# Designing a minibinder against a Pleosporales CENP-V/GFA domain-containing protein

The target is a CENP-V/GFA domain-containing protein from Pleosporales.

Target sequence: MATSKPTYKKEWTGDPKTHDPSSFEKEITGTCLCGAISVTVHDNIWASPQKGHLCHCQNCRKASGSFISSNMVMEKAKVTLTDPQSKMKIYEDYDTGSGKVVKRCFCSDCGNPIMSQPAIFPTIWILKMGMFPRIPKPEAESFVGHRQSWEDAREGGLENVVLFETVRGEKKFGDK

Starting binder: GVSFSELFDLLMIIAHILGMEYEYSPDGVLKVRFSEEHREAAEDLKDYALLLERKYPSKFSVEISENEVVLRLKR

Structure prediction before any mutation:
């Protein structure tokens, strides 16, 4: 009996700080929003140095749908991509300083960005970390001059932004 | 337009993130040293440096050995 749809499984939800770090010493798996695509990193990304990277350039913002892109730069030999229903699609981005393409991979069912595959570094995949249950502290940021003014406390920061404990709640932080 | 300093910095950023040993001097010299555990990535970084030199020879010079790449950003 064949299934017509992948079984979507949410294993790691809620506050990422509550997810047991010992569960990730050997490997860590991220999934796209609908669960059709999984990415497993076969490395202890919690060992020093941590391999995280933040990018503020506009192409990264557009590709991530966010004010910042959160990345993990990995040798592809350490990564297993699991896509049994072939849902991953590729946008070939030639808007690069090197002239070499960056393949921007995403899930065709849910739109989730999965990774970038730069032709200039063919043995490296750049994973989009929003798929993972916990994101290590990044080691580097690029294009920091492209930050929005409110990303820098010295330029006003998030002063006066109202905080809520949840999306919807009985009470707001800062609202006495 | 193309920023030559951004192209130079990309090599350093990747080396840093992958945990490779590197040295950068303010006069625009980046040295990246490779170990056996990063053999495939080391070849990628060498190829990238050579691409920069071939594409922009007035801006970059490259020295390569088995264990090291040196990228110089010219004035």
């Amino acid at each position: 009996m064949a299934t017509s749809k992948p079984t979507y499984k949410k294993e790691w939800t809620g506050d990422p700080k509550t997810h047991d770090p010992s569960s990730f010493e050997k490997e860590i798996t991220g999934t796209c929003l609908c669960g059709a695509i999984s990415v497993t990193v076969h490395d202890n990304i919690w060992a020093s140095p941590q391999k995280g990277h933040l990018c503020h350039c506009q192409n990264c913002r557009k590709a991530s749908g966010s004010f910042i892109s959160s990345n993990m730069v990995m040798e592809k030999a350490k990564v297993t991509l699991t896509d049994p229903q072939s849902k991953m699609k590729i946008y070939e981005d030639y808007d690069t300083g090197s002239g070499k393409v960056v393949k921007r991979c995403f899930c065709s069912d849910c739109g989730n960005p999965i990774m970038s595959q730069p032709a200039i570094f063919p043995t490296i995949w750049i994973l989009k970390m929003g798929m993972f249950p916990r994101i290590p502290k990044p080691e580097a940021e690029s294009f920091v001059g492209h930050r929005q003014s409110w990303e820098d406390a010295r330029e006003g920061g998030l002063e006066n932004v109202v905080l809520f404990e949840t999306v919807r709640g009985e009470k707001k932080f800062g609202d006495k | 337009g193309v920023s030559f300093s951004e192209l130079f910095d990309l090599l350093m950023i990747i080396a840093h993130i992958l945990g490779m040993e590197y040295e950068y001097s303010p006069d625009g010299v980046l040295k990246v040293r490779f170990s056996e555990e990063h053999r495939e990535a080391a070849e990628d970084l060498k190829d990238y440096a050579l691409l920069l030199e071939r594409k922009y020879p007035s801006k970059f010079s490259v020295e390569i050995s088995e264990n090291e790449v040196v990228l110089r950003l010219k004035r």

All structures and effects on binding here are computed estimates that have not been tested experimentally.

## L10D and Y48D

The first candidate puts aspartate at two binder positions: L10 in helix 1, which rests on target F121, and Y48 in helix 2, which lies against target I120 and F121. With both changes in place, the target is predicted to be engaged far worse than by the starting design, which remains the incumbent, or best design so far.

No reliable bound arrangement emerges. Charges probably suit this hydrophobic patch poorly, though the two effects cannot be separated.

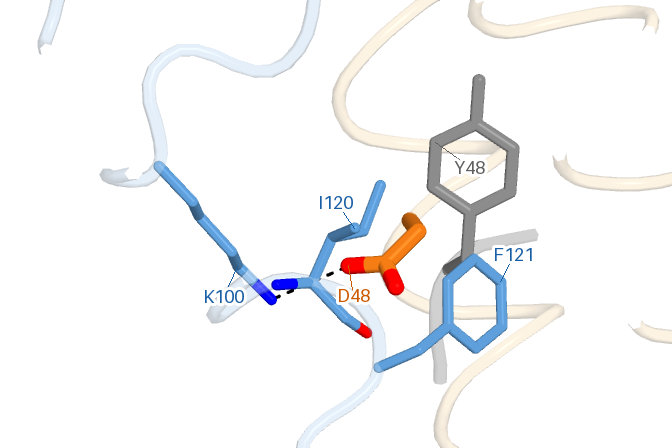
Y48D beside target K100, I120 and F121, with the old side chain gray, the new one orange and target residues blue. Dashes in these pictures mark polar contacts in a single prediction; the description keeps to bonds found in a majority of the models.

## E6F

Binder E6, in helix 1, touches target F143. The prediction for E6F is essentially no change in binding, so the incumbent stays.

The new ring also meets F143, and binder H16 shifts its hydrogen bond from the backbone of target E139 to the side chain. Pairing two aromatics brings no evident advantage here.

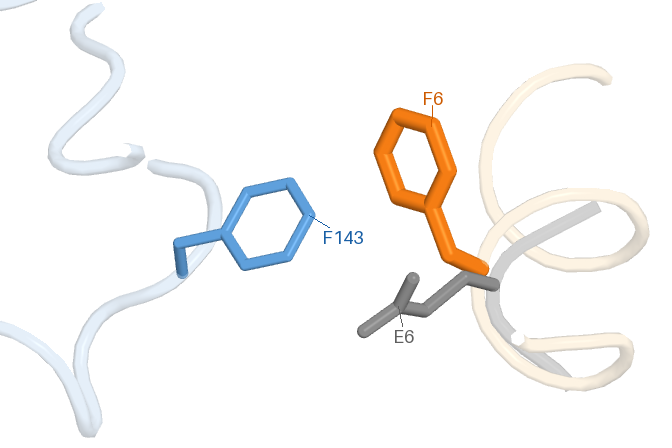
E6F beside target F143.

## L7S and I14M

Both changes fall in helix 1, where L7 contacts target G97 and I14 contacts target F121. Next to the incumbent, this variant is predicted to bind far worse, and it is dropped.

The model cannot place it with confidence. Serine removes hydrophobic bulk and methionine changes the shape, but this candidate alone cannot show which matters.

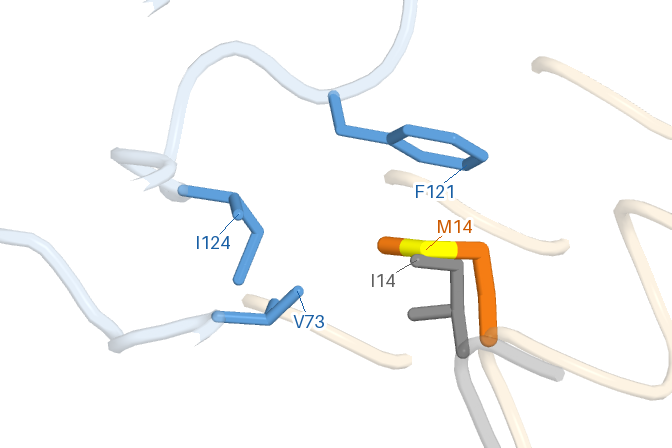
I14M with target V73, F121 and I124.

## S3N

Binder S3 sits in a loop and has no lasting contact with the target. With S3N in place, the target is expected to be engaged about as well as by the incumbent, which stays.

Asparagine makes no lasting contact either, consistent with a neutral polar swap.

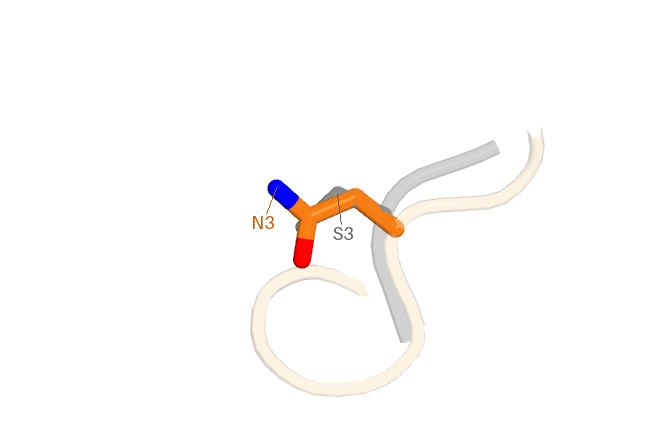
S3N, with no target residue close enough to draw.

## S3N and I14M

This candidate pairs the loop change with methionine in place of I14, which touches target F121. The prediction is a better binder, and it becomes the incumbent.

M14 keeps F121 and also reaches target V73 and I124, so its longer, flexible side chain probably fills this hydrophobic site more fully. Since S3N alone is neutral, I14M is the likely source of the gain. That also casts suspicion on L7S in the earlier pair.

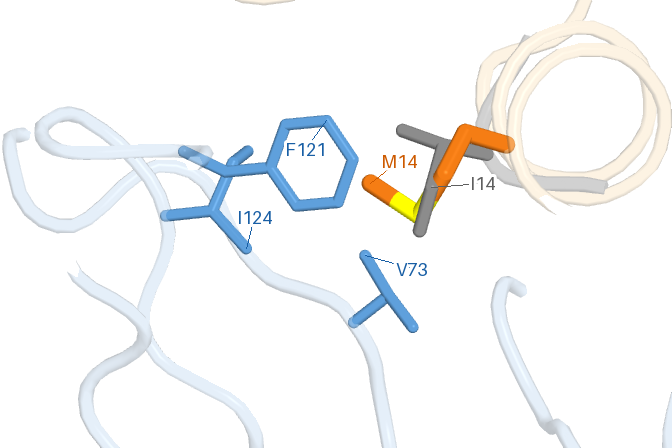
I14M among target V73, F121 and I124.

## I17G

Binder I17, in helix 1, lies against target K51, H53, V73 and A140. Next to the incumbent, the I17G variant is predicted to bind better, and it takes over.

G17 forms a backbone-to-backbone hydrogen bond with target K51. Binder I13 now reaches target H53, binder H16 leans on target K51 and no longer on E139, and binder A41 meets target I124. Removing the side chain appears to let the helix settle closer, outweighing the lost isoleucine packing.

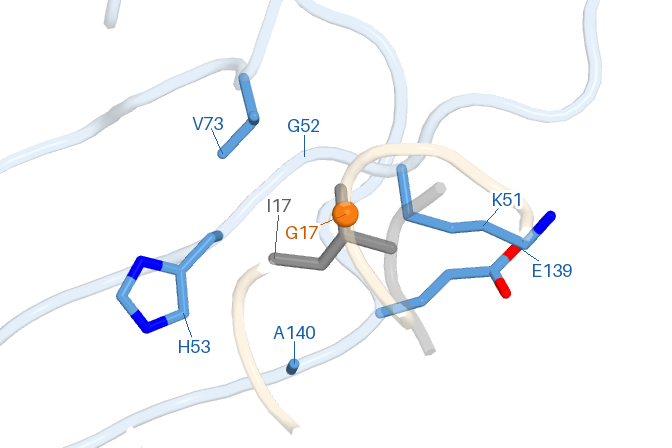
I17G near target K51, H53, V73 and A140.

## L45F and S65G

Binder L45, in helix 2, touches target F121, while binder S65, in strand 3, has no steady contact. With both changed, predicted engagement roughly matches the incumbent's, and neither is kept.

F45 still meets F121. Binder L11 gains target F121 and binder L18 gains target M74 and I124. However, binder H38 loses its hydrogen bond to target E75, and binder A41 loses I124. These shifts may cancel out.

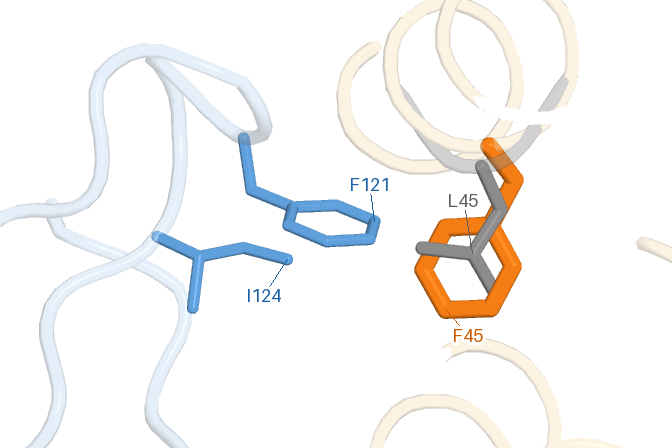
L45F beside target F121 and I124.

## Y56F

Y56 is a binder loop residue with no persistent target contact. Y56F brings no appreciable change in predicted binding and is not adopted.

Phenylalanine also stays off the interface, so the hydroxyl seems dispensable.

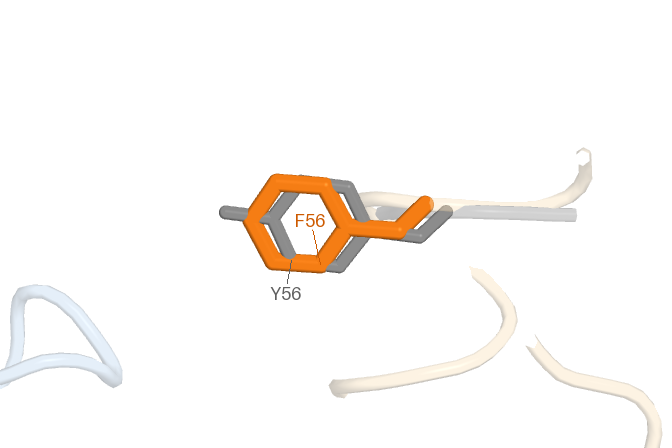
Y56F, with no target residue within drawing range.

## L10E

This change places glutamate where binder L10 rests on target F121. Next to the incumbent, the variant is predicted to bind far worse and is discarded.

E10 leaves F121 and only grazes target G97, S98 and I120. Binder L7 loses target G97, and binder H38 and A41 both lose target E75. As the aspartate candidate hinted, a carboxylate seems unable to stand in for leucine against this ring.

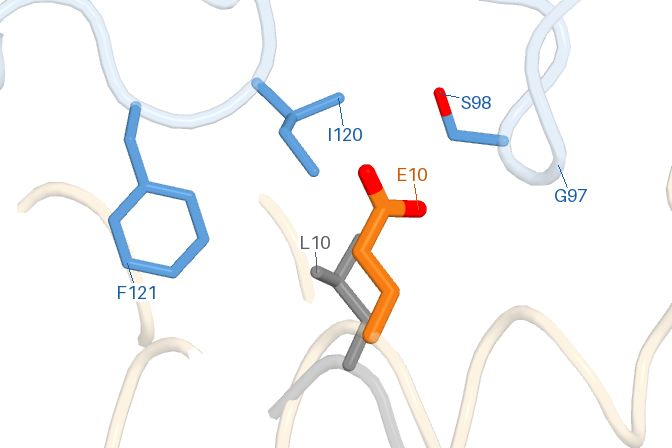
L10E with target G97, S98, I120 and F121.

## D44N

Binder D44, in helix 2, sits against target F121, P122 and T123, and hydrogen-bonds to both the backbone and side chain of T123. With D44N in place, the target is predicted to be engaged worse than by the incumbent, which stays.

Asparagine preserves all these contacts, although binder A41 loses target I124. The contacts explain little, but a charged carboxylate may accept stronger hydrogen bonds than a neutral amide.

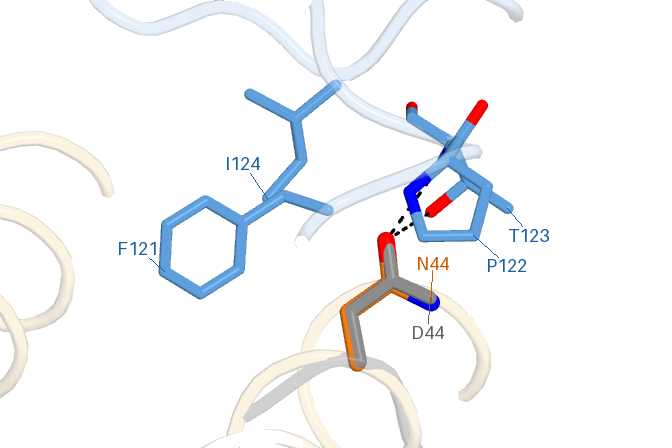
D44N against target F121, P122, T123 and I124.

## E6D and L7N

In helix 1, E6 touches target F143 and L7 touches target G97. The pair is predicted to give a worse binder and is set aside.

Both new residues only brush their partners, and a new contact from binder N3 to F143 does not compensate. Shorter reach at position 6 or added polarity at 7 could be responsible.

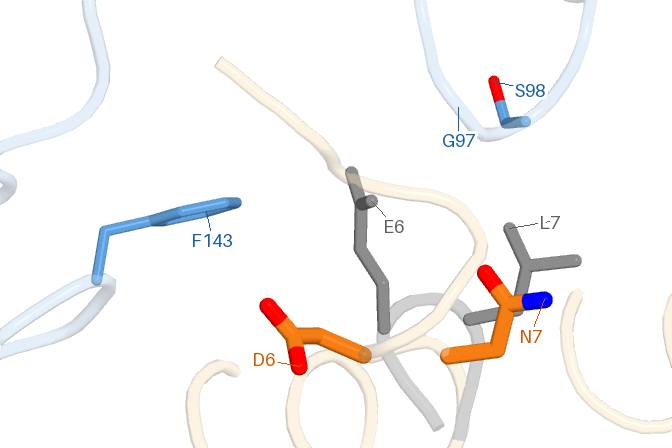
E6D and L7N near target G97, S98 and F143.

## L11H and E40V

L11, in helix 1, makes no steady target contact, while E40, in helix 2, touches target T123. Next to the incumbent, this variant is expected to bind worse, so neither change is kept.

V40 retains T123 and H11 stays out of contact, leaving the decline unexplained.

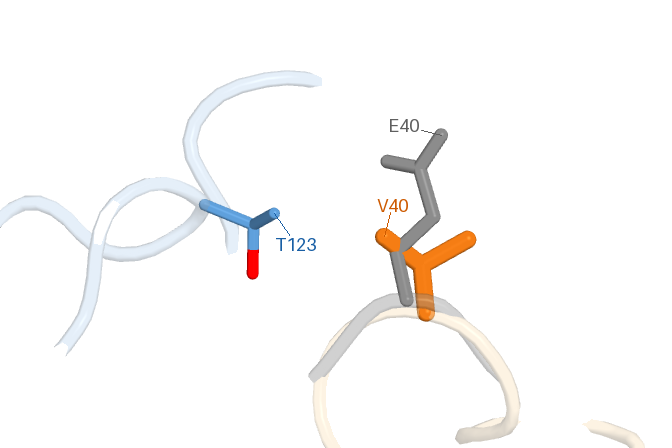
E40V beside target T123.

## L11H and E43Q

Here L11H accompanies a change in helix 2, and neither original residue has a lasting target contact. With these in place, modeled engagement is worse than the incumbent's, and the candidate is dropped.

Neither replacement gains a contact, though binder L18 picks up target I124. L11H is common to both declines, so leucine may support the binder's own packing, but the change is never tested alone.

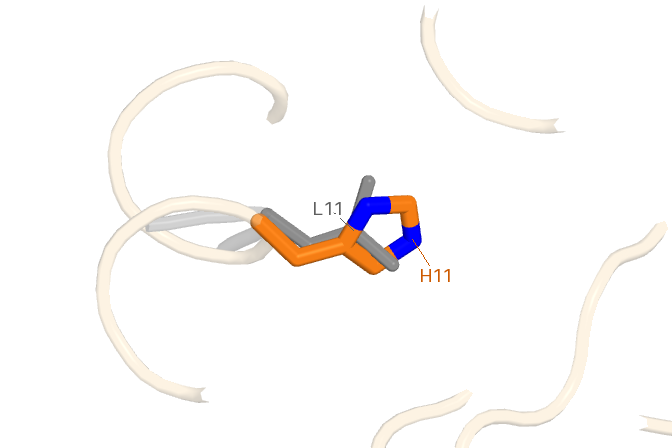
L11H, with no target residue near enough to show.

## F4L and L45F

F4, in helix 1, has no steady target contact, and binder L45 touches target F121. The prediction is about the same binding, and the incumbent stays.

L4 remains off the interface and F45 keeps F121. The gains and losses at binder L11, L18, H38 and A41 match those of the earlier L45F candidate, suggesting that the larger ring rearranges packing without net benefit.

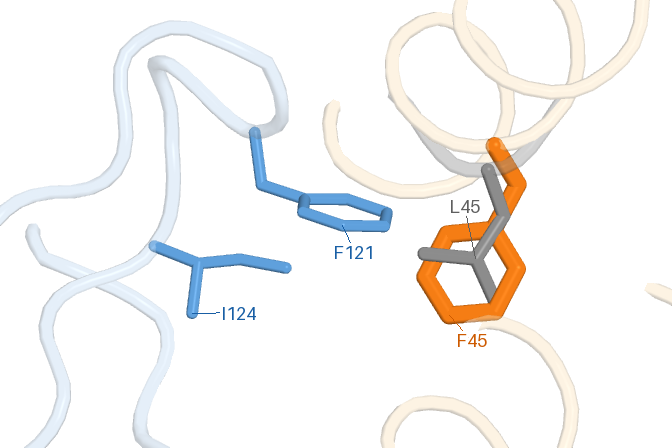
L45F with target F121 and I124.

## G17Q and D44V

Binder G17 hydrogen-bonds to the backbone of target K51. Binder D44 hydrogen-bonds to target T123 and touches F121 and P122. Next to the incumbent, this variant is predicted to bind far worse and is not kept.

It has no dependable placement on the target. Glutamine may obstruct the close approach that glycine allows, and valine's side chain cannot form hydrogen bonds. Either or both could account for the loss.

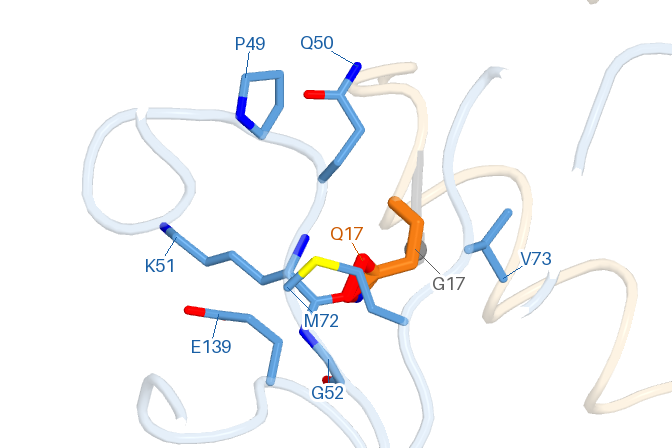
G17Q near target Q50, K51, G52, V73 and E139.

## L7Y

Binder L7 lies against the target loop at G97. With L7Y in place, predicted engagement is worse than the incumbent's, and leucine stays.

Tyrosine keeps the contact and adds a hydrogen bond to the G97 backbone, but binder I13 loses target H53. The ring may displace helix 1. Together with the serine and asparagine candidates, this suggests that the site prefers a medium-sized nonpolar side chain.

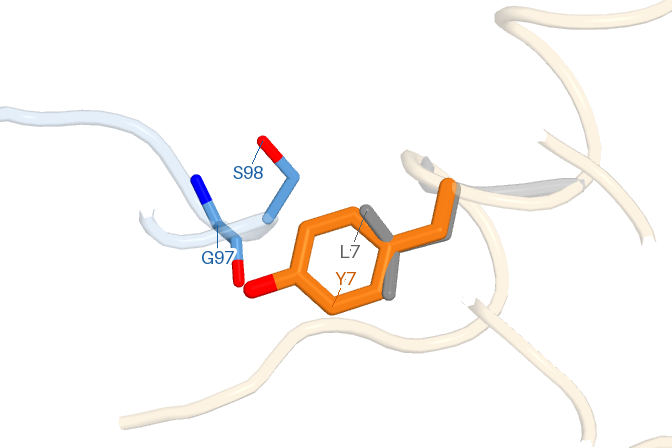
L7Y beside target G97 and S98.

## L51V

Binder L51, in helix 2, touches target K100. L51V leaves predicted binding about the same and is not carried forward.

Valine contacts target I120 instead, apparently trading one nonpolar contact for another of similar value.

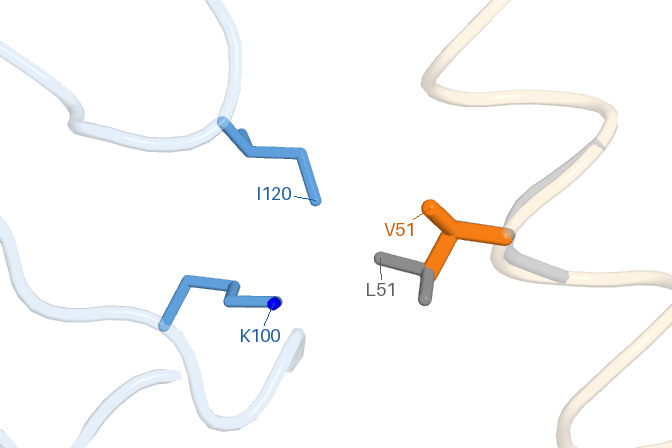
L51V with target K100 and I120.

## H16L and L18Q

In helix 1, H16 lies against target K51 and A140, and L18 against target V73. Next to the incumbent, this variant is predicted to bind far worse, and it is discarded.

No trustworthy complex is modeled. The pair removes a polar ring and brings an amide to a hydrophobic contact, on either side of binder G17. Their separate effects are unknown.

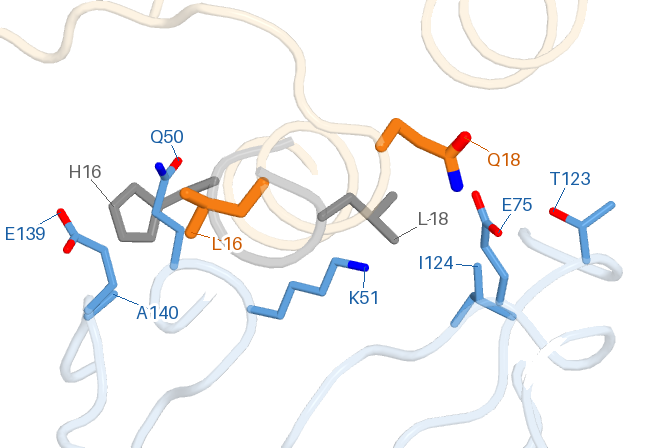
H16L and L18Q near target K51, E75, I124 and A140.

## What the predictions favor

The best design carries S3N, I14M and I17G. It has a confidently modeled interface and is predicted to bind far better than the starting design.

Final binder: GVNFSELFDLLMIMAHGLGMEYEYSPDGVLKVRFSEEHREAAEDLKDYALLLERKYPSKFSVEISENEVVLRLKR

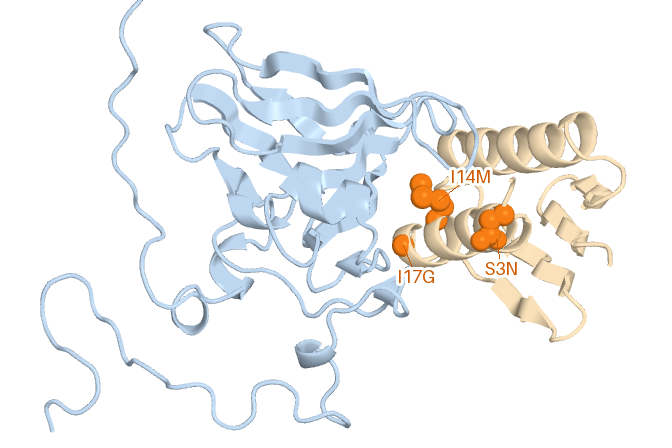
The whole final complex, with the target pale blue, the binder pale orange and side chains that differ from the start as orange spheres.

The predictions favor hydrophobic coverage of target F121 by binder L10, M14, L45 and Y48, with methionine extending to target V73 and I124. They favor glycine at binder position 17, where the backbone meets target K51, aspartate at 44 for hydrogen bonds to target T123, and leucine at 7 against target G97. Binder positions 6, 45 and 51 tolerate the hydrophobic alternatives tried, without gain.

The clearest thing to avoid is an acidic side chain at binder position 10. Bulk at 17, an amide at 44 and tyrosine at 7 are also disfavored. Evidence from paired changes is less certain, but supports keeping binder L11, H16, L18 and Y48.